Biochemist: What surface of the target does the binder cover?

Structural biologist: The target is a Bacteroidota protein of the nuclear transport factor 2 family. The binder covers an exposed strand edge, the neighbouring helix and loop, and part of the sheet. Every structure and outcome here is a computer prediction, untested by experiment.

Biochemist: The target sequence is: MKKILFLACILKCGFLFSQSLSITPPENYSQEPFGAVASGIDKKEILAVIDQFMLAVNTKDKSIFDAILYKGINRIVTNIDKDGSGSSVVIDNDQSISLRMNPKTSEQFRERYWDAKVLTDGFIASVWAPYDFYLNGSFSHCGVDLFYLVKTDKAWKIAHFGYTRNKNCN

The starting binder is: MSNTITLESETETDTSYTAVFKLKNGDKDATVTATLSFEKDGDPILSVEADGDDDVVVYEDLDDIEEFALKHISEYRKRKKQ

Structure prediction before any mutation:
């Protein structure tokens, strides 16, 4: 408990300062110099893109995806098993979306989200959105959608996304 | 209303695992090919392709096919380490 045992801790604390990459923000910057919780028009515009994402899913309209997503992206799906362990897979999104957003099938999709948290510096953004998905009126899965967006000349676009997929939320 | 799903083949190479499924619903059918590409030192990427009747390839069956591929990833990686 003594300072002698923490003498090695003090030496390691000094060594830790030289090895640390995370610092207290410099005082000559604002308290949040490069971004914050989104508010105002930026939040509305970013969430409008998320709403278009949900509309594209719920109507099986790939053309909406083409308007709001960058081309050639992958998505990362993290499946949560019954024992609470997770496994992740990287999916070629262009191929998968073409098959999954098939308007010729009679399947009905209902994806909903709530309590979205939005961070931005006006040029990039992240959205953390709890969600669930119903297939033909029946619960399919839930989790968190995570979106990374970039601001283009005219609009926010989704540059990457992923989500957790849990079949046992209810 | 449910499709019949049959696993037609599995093929493994040093860099990929491929499973081919036949989906049937009455007179309609489609082939769905799921490929899990393994690059050295990289994370695998899952790709899915389909050929045949468009309206037979439903979301629920794609979920089952993807889940199948995920169940076999650890077995593929275990053999590759040998």
């Amino acid at each position: 408990m003594k300072k002698i045992l923490f003498l090695a801790c003090i030496l390691k604390c000094g060594f830790l300062f030289s090895q640390s990459l995370s610092i207290t923000p410099p005082e000559n910057y604002s308290q949040e110099p490069f971004g914050a919780v989104a508010s105002g028009i930026d939040k509305k515009e970013i969430l409008a893109v998320i709403d278009q994402f949900m509309l594209a899913v719920n109507t099986k309209d790939k053309s909406i995806f083409d308007a709001i997503l960058y081309k050639g992206i992958n998505r990362i799906v993290t499946n949560i098993d019954k024992d609470g362990s997770g496994s992740s897979v990287v999916i070629d999104n262009d191929q998968s979306i073409s098959l999954r957003m098939n308007p010729k099938t009679s399947e009905q999709f209902r994806e909903r989200y709530w309590d979205a948290k939005v961070l931005t510096d006006g040029f990039i953004a992240s959205v953390w959105a709890p969600y669930d998905f119903y297939l033909n009126g029946s619960f399919s899965h839930c989790g968190v959608d995570l979106f990374y967006l970039v601001k283009t000349d005219k609009a926010w676009k989704i540059a990457h996304f992923g989500y957790t997929r849990n079949k046992n939320c209810n | 209303m449910s499709n019949t799903i049959t696993l037609e083949s599995e093929t493994e190479t040093d860099t990929s695992y491929t499973a081919v499924f036949k989906l049937k619903n009455g007179d309609k059918d489609a082939t769905v090919t799921a490929t899990l590409s393994f690059e050295k030192d990289g994370d695998p990427i899952l790709s899915v392709e389909a050929d045949g009747d468009d309206d037979v390839v439903v979301y629920e069956d794609l979920d089952d096919i993807e889940e199948f591929a995920l169940k076999h990833i650890s077995e593929y990686r275990k053999r590759k380490k040998q």

What happens with binder Val58 to Thr and Leu70 to Ala?

Structural biologist: Val58 lies against target Thr105 and Glu107, and Leu70 against Val89. Predicted affinity increases, making this the running best. Thr58 keeps the Glu107 contact, while Ala70 meets Ser87, Ser88 and Val89. A smaller side chain may let the binder's helix settle closer.

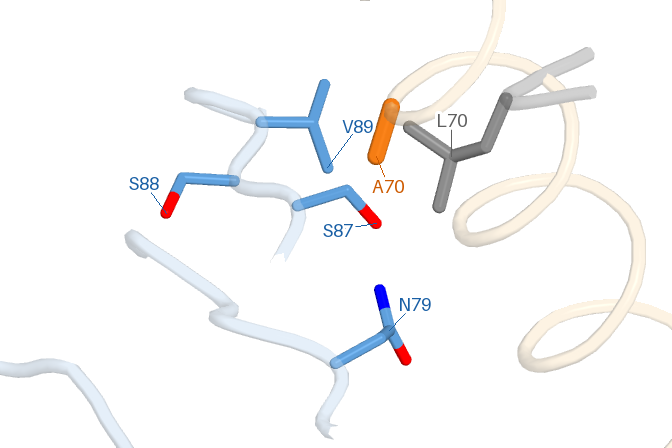
Leu70 to Ala near target Ser87, Ser88 and Val89, with the old side chain gray, the new orange and target residues blue. Dashes in these pictures mark polar contacts in a single prediction; only those that persist from model to model count as bonds in the text.

Biochemist: What about Leu36 to Met, Ala50 to Glu and Glu66 to Ala?

Structural biologist: Leu36 grazes target Val89, Ala50 touches Leu99, and Glu66 forms salt bridges with Arg75 and Arg100. Predicted affinity decreases sharply, so the running best stands. No reliable complex emerges. Losing those bridges or putting charge beside a leucine could each be responsible.

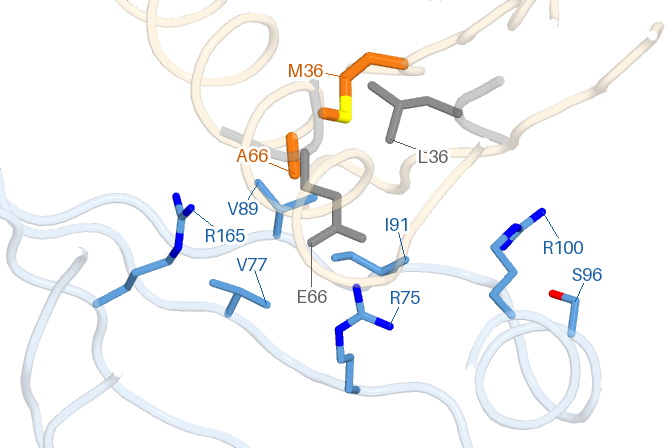
Glu66 to Ala and Leu36 to Met, with target Arg75, Val89 and Arg100.

Biochemist: And Ile45 to Trp with Asp63 to Thr?

Structural biologist: Ile45 rests on target Asp92, and Asp63 pairs with Arg100 and Arg165. This design is predicted to bind far worse and is dropped. Its placement is uncertain, but tryptophan may crowd the strand edge, and threonine cannot balance the arginines' charge.

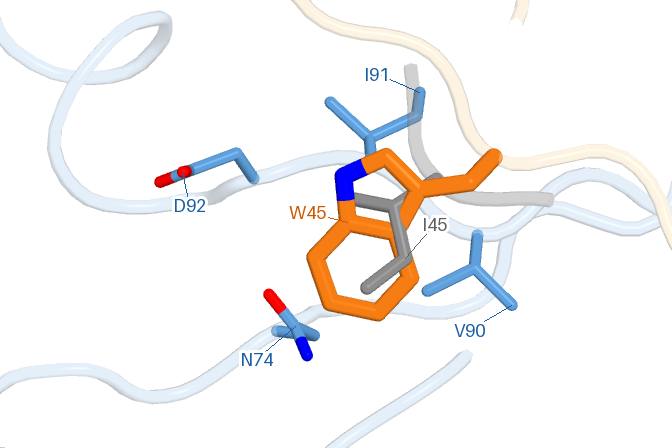
Ile45 to Trp near target Val90 and Asp92.

Biochemist: How do Val57 to Tyr and Tyr59 to Ser fare?

Structural biologist: Val57 brushes target Thr105, while Tyr59 contacts Arg100, Phe109 and Phe133. The pair is predicted to boost binding and becomes the running best. Tyr57 reaches Leu99, and Ser59 hydrogen-bonds to Arg100 while keeping the backbone bond to Glu107. Binder Glu60 also gains a hydrogen bond to target Ser140. These additions may outweigh the lost ring.

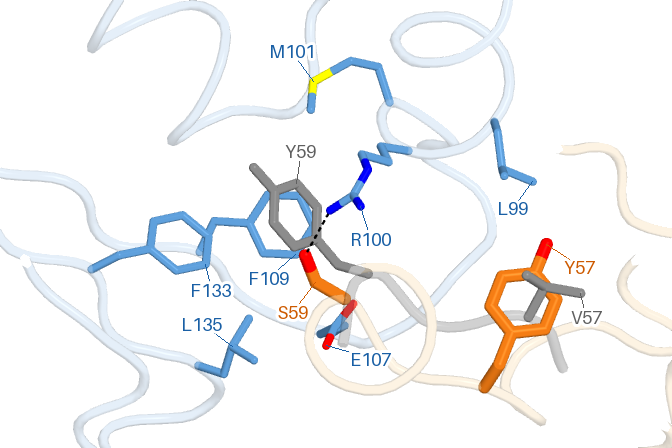
Tyr59 to Ser and Val57 to Tyr, with target Leu99, Arg100 and Phe109.

Biochemist: What of Asp55 to Glu and Asp61 to Val?

Structural biologist: Asp55 touches target Thr105 and hydrogen-bonds to Ser106; Asp61 has no lasting partner. Predicted affinity decreases, and neither is kept. Neither new residue holds a contact, and binder Glu60 lets go of target Leu135 and Ser140, which may explain the decline.

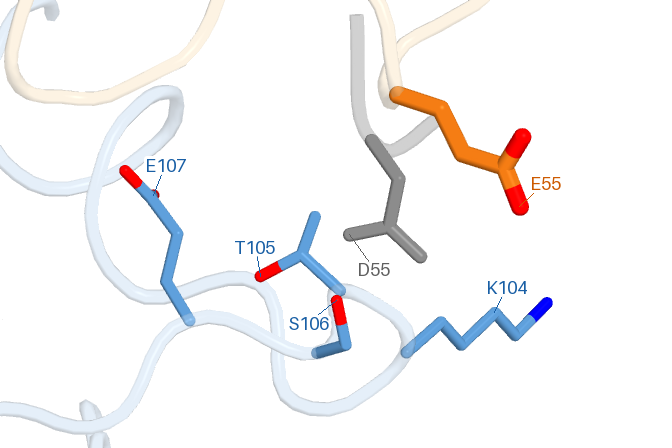
Asp55 to Glu beside target Thr105 and Ser106.

Biochemist: Suppose we take Glu10 to Asp, Thr58 to Leu and Ser59 to Gln?

Structural biologist: Glu10 has no stable target contact, Thr58 now only skims target Glu107, and Ser59 bonds to Arg100 and Glu107. The design is predicted to bind worse and is set aside. Leu58 leans on Glu107 and Gln59 adds a bond to Arg100's backbone, though binder Glu60 packs less against Ser140. The contacts offer no clear explanation.

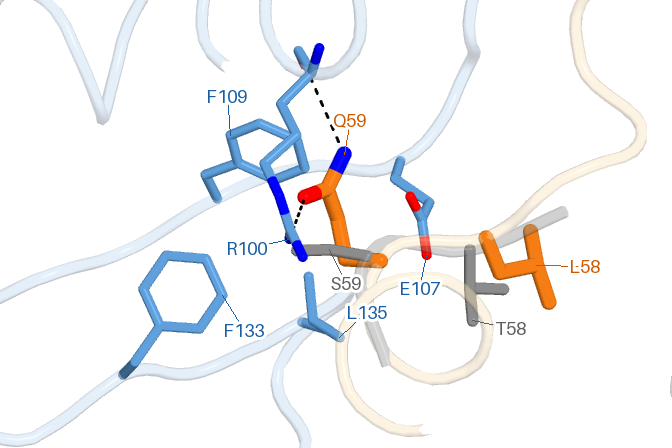
Ser59 to Gln and Thr58 to Leu, with target Arg100 and Glu107.

Biochemist: And Asp54 to Glu with Ser59 to Val?

Structural biologist: Asp54 hovers by target Asn102, Lys104 and Thr105, and Ser59 has its Arg100 bond. Predicted affinity is essentially unchanged, so the running best stays. Glu54 bonds to Asn102. Val59 gives up the hydrogen bond but nestles against Arg100, Phe109, Phe133 and Leu135, perhaps an even trade.

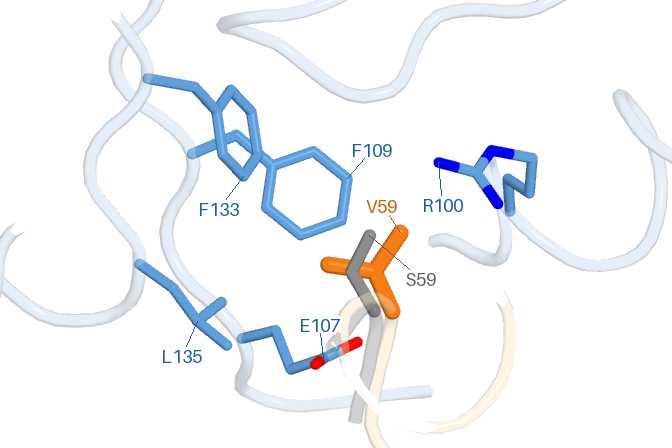
Ser59 to Val among target Arg100, Phe109, Phe133 and Leu135.

Biochemist: What do Glu60 to Gln and Leu62 to Ile do?

Structural biologist: Glu60 touches target Leu135 and bonds to Ser140; Leu62 sits on Leu99 and Arg100. Together they are predicted to diminish binding, and both are discarded. Ile62 keeps the same partners, but Gln60 loses Ser140, suggesting that an acid is the better hydrogen-bond acceptor here.

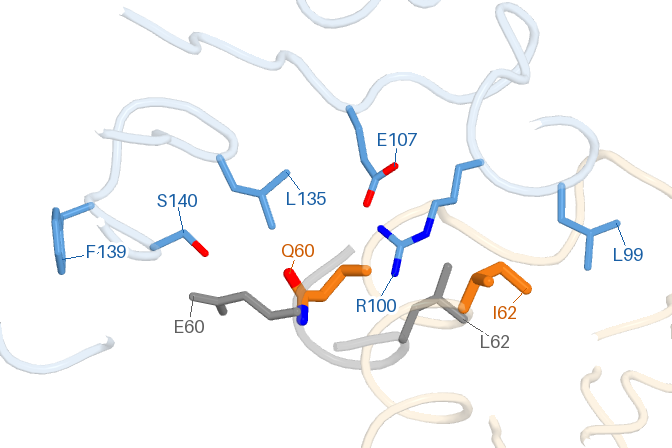
Glu60 to Gln and Leu62 to Ile, with target Leu99, Leu135 and Ser140.

Biochemist: How about Ile45 to Thr, Leu46 to Ile and Glu60 to Met?

Structural biologist: Ile45 meets target Asp92, and Glu60 holds Ser140. Leu46 covers Val89 and Ile91, its backbone pairing with Val90 and Asp92. Predicted affinity decreases steeply, and we keep the running best. The binder finds no dependable position, possibly because both the strand pairing and the Ser140 bond are disturbed.

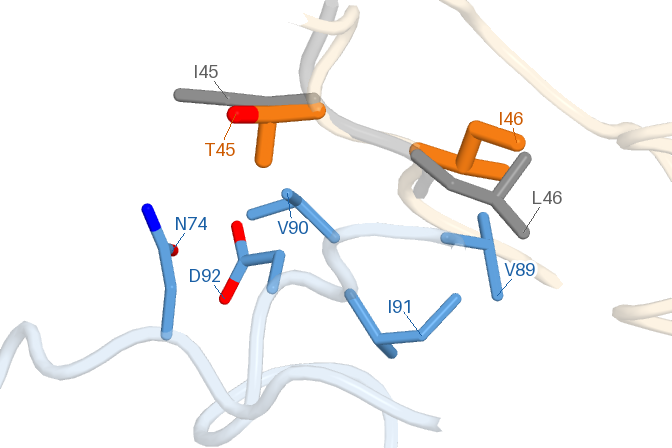
Leu46 to Ile and Ile45 to Thr along target Val89 through Asp92.

Biochemist: Consider Glu10 to Asp, Thr58 to Leu, Asp61 to Asn and Glu67 to Ile.

Structural biologist: Glu10 and Asp61 lack steady partners, Thr58 skims target Glu107, and Glu67 touches Asn79 near the like-charged Asp81. This set is predicted to bind much worse and is dropped. With no trustworthy complex, the cause is unclear, although the first two substitutions also appeared in an earlier unfavorable design.

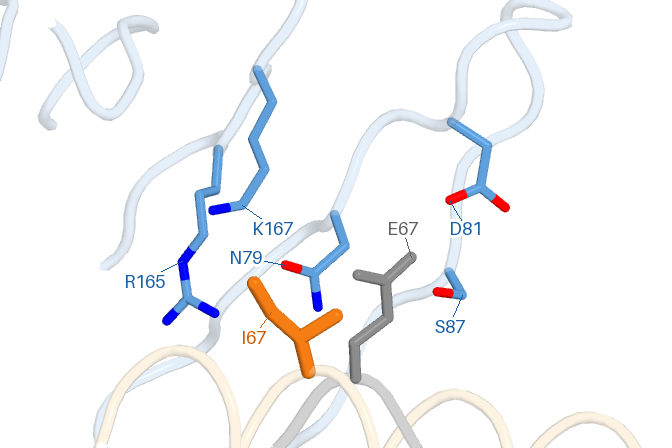
Glu67 to Ile near target Asn79 and Asp81.

Biochemist: What follows from Pro44 to Glu, Glu60 to Trp and Ala70 to Tyr?

Structural biologist: Pro44 grazes target Val90, Glu60 engages Leu135 and Ser140, and Ala70 fits against Ser87 and Val89. They are predicted to diminish binding greatly, so none is retained. Glu44 still only grazes Val90, Trp60 hardly reaches Leu135, and Tyr70 keeps just Val89. The rings may be too bulky for these sites.

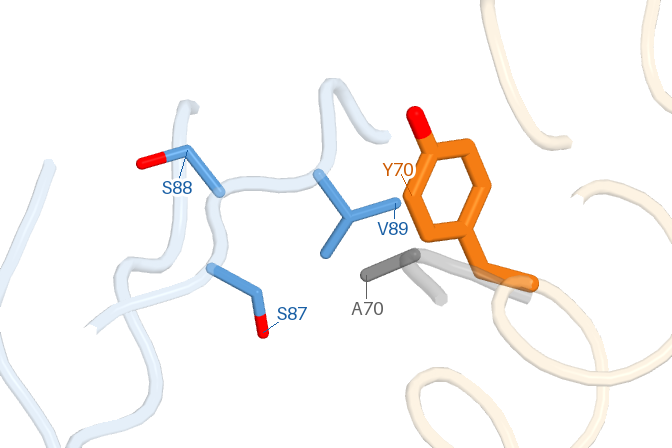
Ala70 to Tyr beside target Ser87, Ser88 and Val89.

Biochemist: And Pro44 to Lys with Leu62 to Tyr?

Structural biologist: Pro44 has that faint touch on target Val90, and Leu62 spans Leu99 and Arg100. Predicted affinity decreases, leaving the running best in place. Lys44 gains a salt bridge with Asp92 and a bond to Asn74, but Tyr62 loses Arg100. Binder Ile45 takes over Leu46's contacts with target Val89, Val90 and Ile91, suggesting that the strand slips out of register.

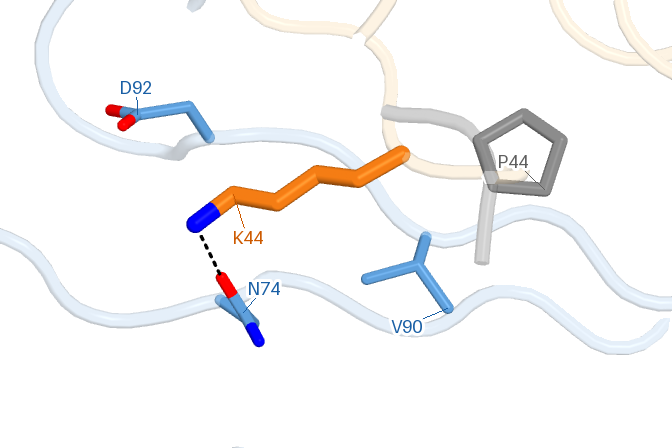
Pro44 to Lys near target Asn74, Val90 and Asp92.

Biochemist: What about Val48 to Met, Asp54 to Thr, Glu60 to Asp and Ser74 to Glu?

Structural biologist: Val48 contacts target Leu99, Asp54 skirts the Asn102 loop, Glu60 holds Leu135 and Ser140, and Ser74 has no steady partner. The design is predicted to bind better and becomes the running best. Met48 stays on Leu99, Asp60 preserves the Ser140 bond, and the other two contribute little contact. Methionine or the shorter acid may fit more comfortably, but neither is isolated.

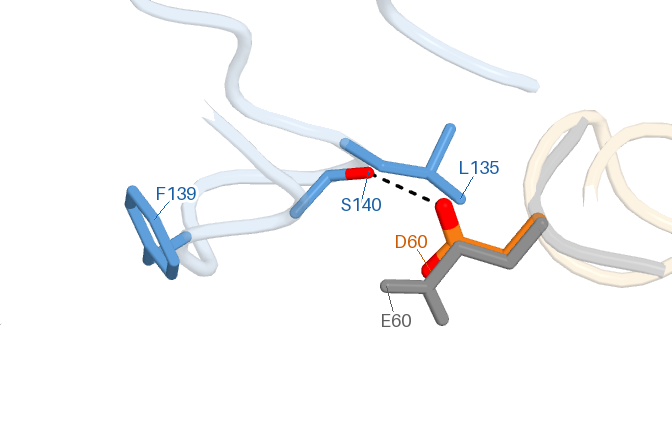
Glu60 to Asp beside target Leu135 and Ser140.

Biochemist: How do Glu67 to Ile, His72 to Gln and Ile73 to Thr compare?

Structural biologist: Glu67 touches target Asn79 and pairs with Lys167, but lies near Asp81. His72 has no regular contact, and Ile73 rests on Val89. Predicted affinity increases, and all three carry forward. Ile67 keeps Asn79, binder Asp60 picks up Lys167, Gln72 stays free and Thr73 only brushes the strand. Relieving repulsion from Asp81 may help, so Ile67 alone probably does not explain the earlier collapse.

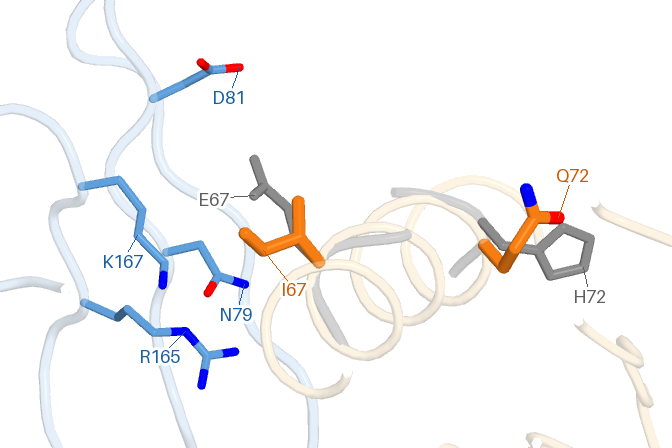
Glu67 to Ile and His72 to Gln, with target Asn79, Asp81 and Lys167.

Biochemist: And Asp41 to Gly, Glu49 to Ser and Asp55 to Glu?

Structural biologist: Asp41 lacks a stable partner, Glu49 grazes target Gln95, and Asp55 now lies on Lys104. Predicted affinity stays about level, and the running best remains. Gly41 holds no contact, Ser49 skims Leu99 and Glu55 keeps Lys104, so the interface changes little.

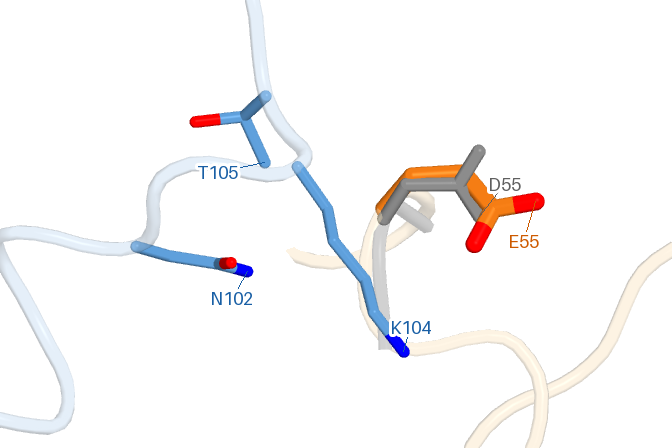
Asp55 to Glu next to target Lys104.

Biochemist: What happens with Glu39 to Gln, Asp55 to Glu and Tyr57 to Val?

Structural biologist: Glu39 has no steady contact, Asp55 touches target Lys104, and Tyr57 bonds to Asn102 and Leu99's backbone. The trio is predicted to boost binding and becomes the running best. Gln39 remains free, Glu55 keeps Lys104, and Val57 merely brushes Thr105 and Glu107. The contacts do not explain the gain, but the tyrosine appears dispensable.

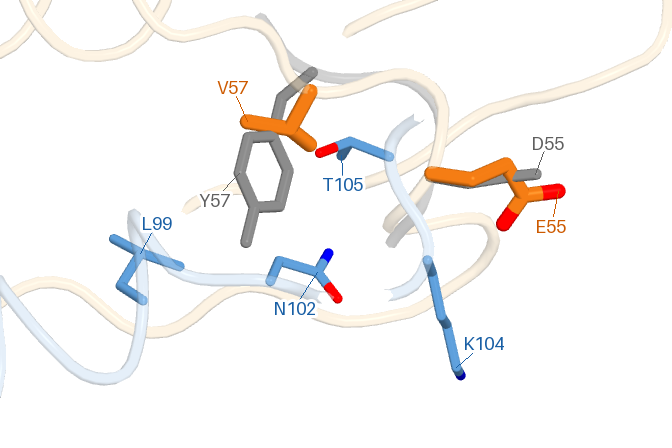
Tyr57 to Val and Asp55 to Glu, with target Leu99, Asn102 and Lys104.

Biochemist: Which design is best overall?

Structural biologist: That last one, which is predicted to bind far better than the start, with a confidently modelled interface: MSNTITLESETETDTSYTAVFKLKNGDKDATVTATLSFQKDGDPILSMEADGDTEVVTSDDLDDIEIFAAKQTEEYRKRKKQ

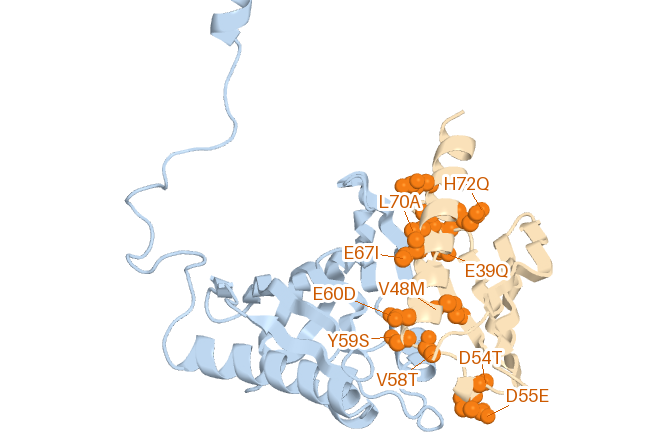
The whole final complex, target pale blue and binder pale orange, with side chains that differ from the start as orange spheres.

Biochemist: So what does this target want from a binder?

Structural biologist: The predictions favor a strand paired with target Val90 and Asp92 through binder Leu46, with Ile45 alongside. Binder Met48 and Leu62 supply hydrophobic cover for target Leu99. On the binder's helix, Asp63 and Glu66 face the basic patch of target Arg75, Arg100, Arg165 and Lys167, while an acid at binder position 60 bonds to Ser140. Compact residues suit binder positions 59 and 70, and an uncharged one seems to suit 67, near target Asp81.

The predictions disfavor removing the acids at binder positions 60, 63 and 66, shifting the strand, or placing large rings at 45, 60, 62 and 70. Because substitutions come in groups, each of these preferences is an inference.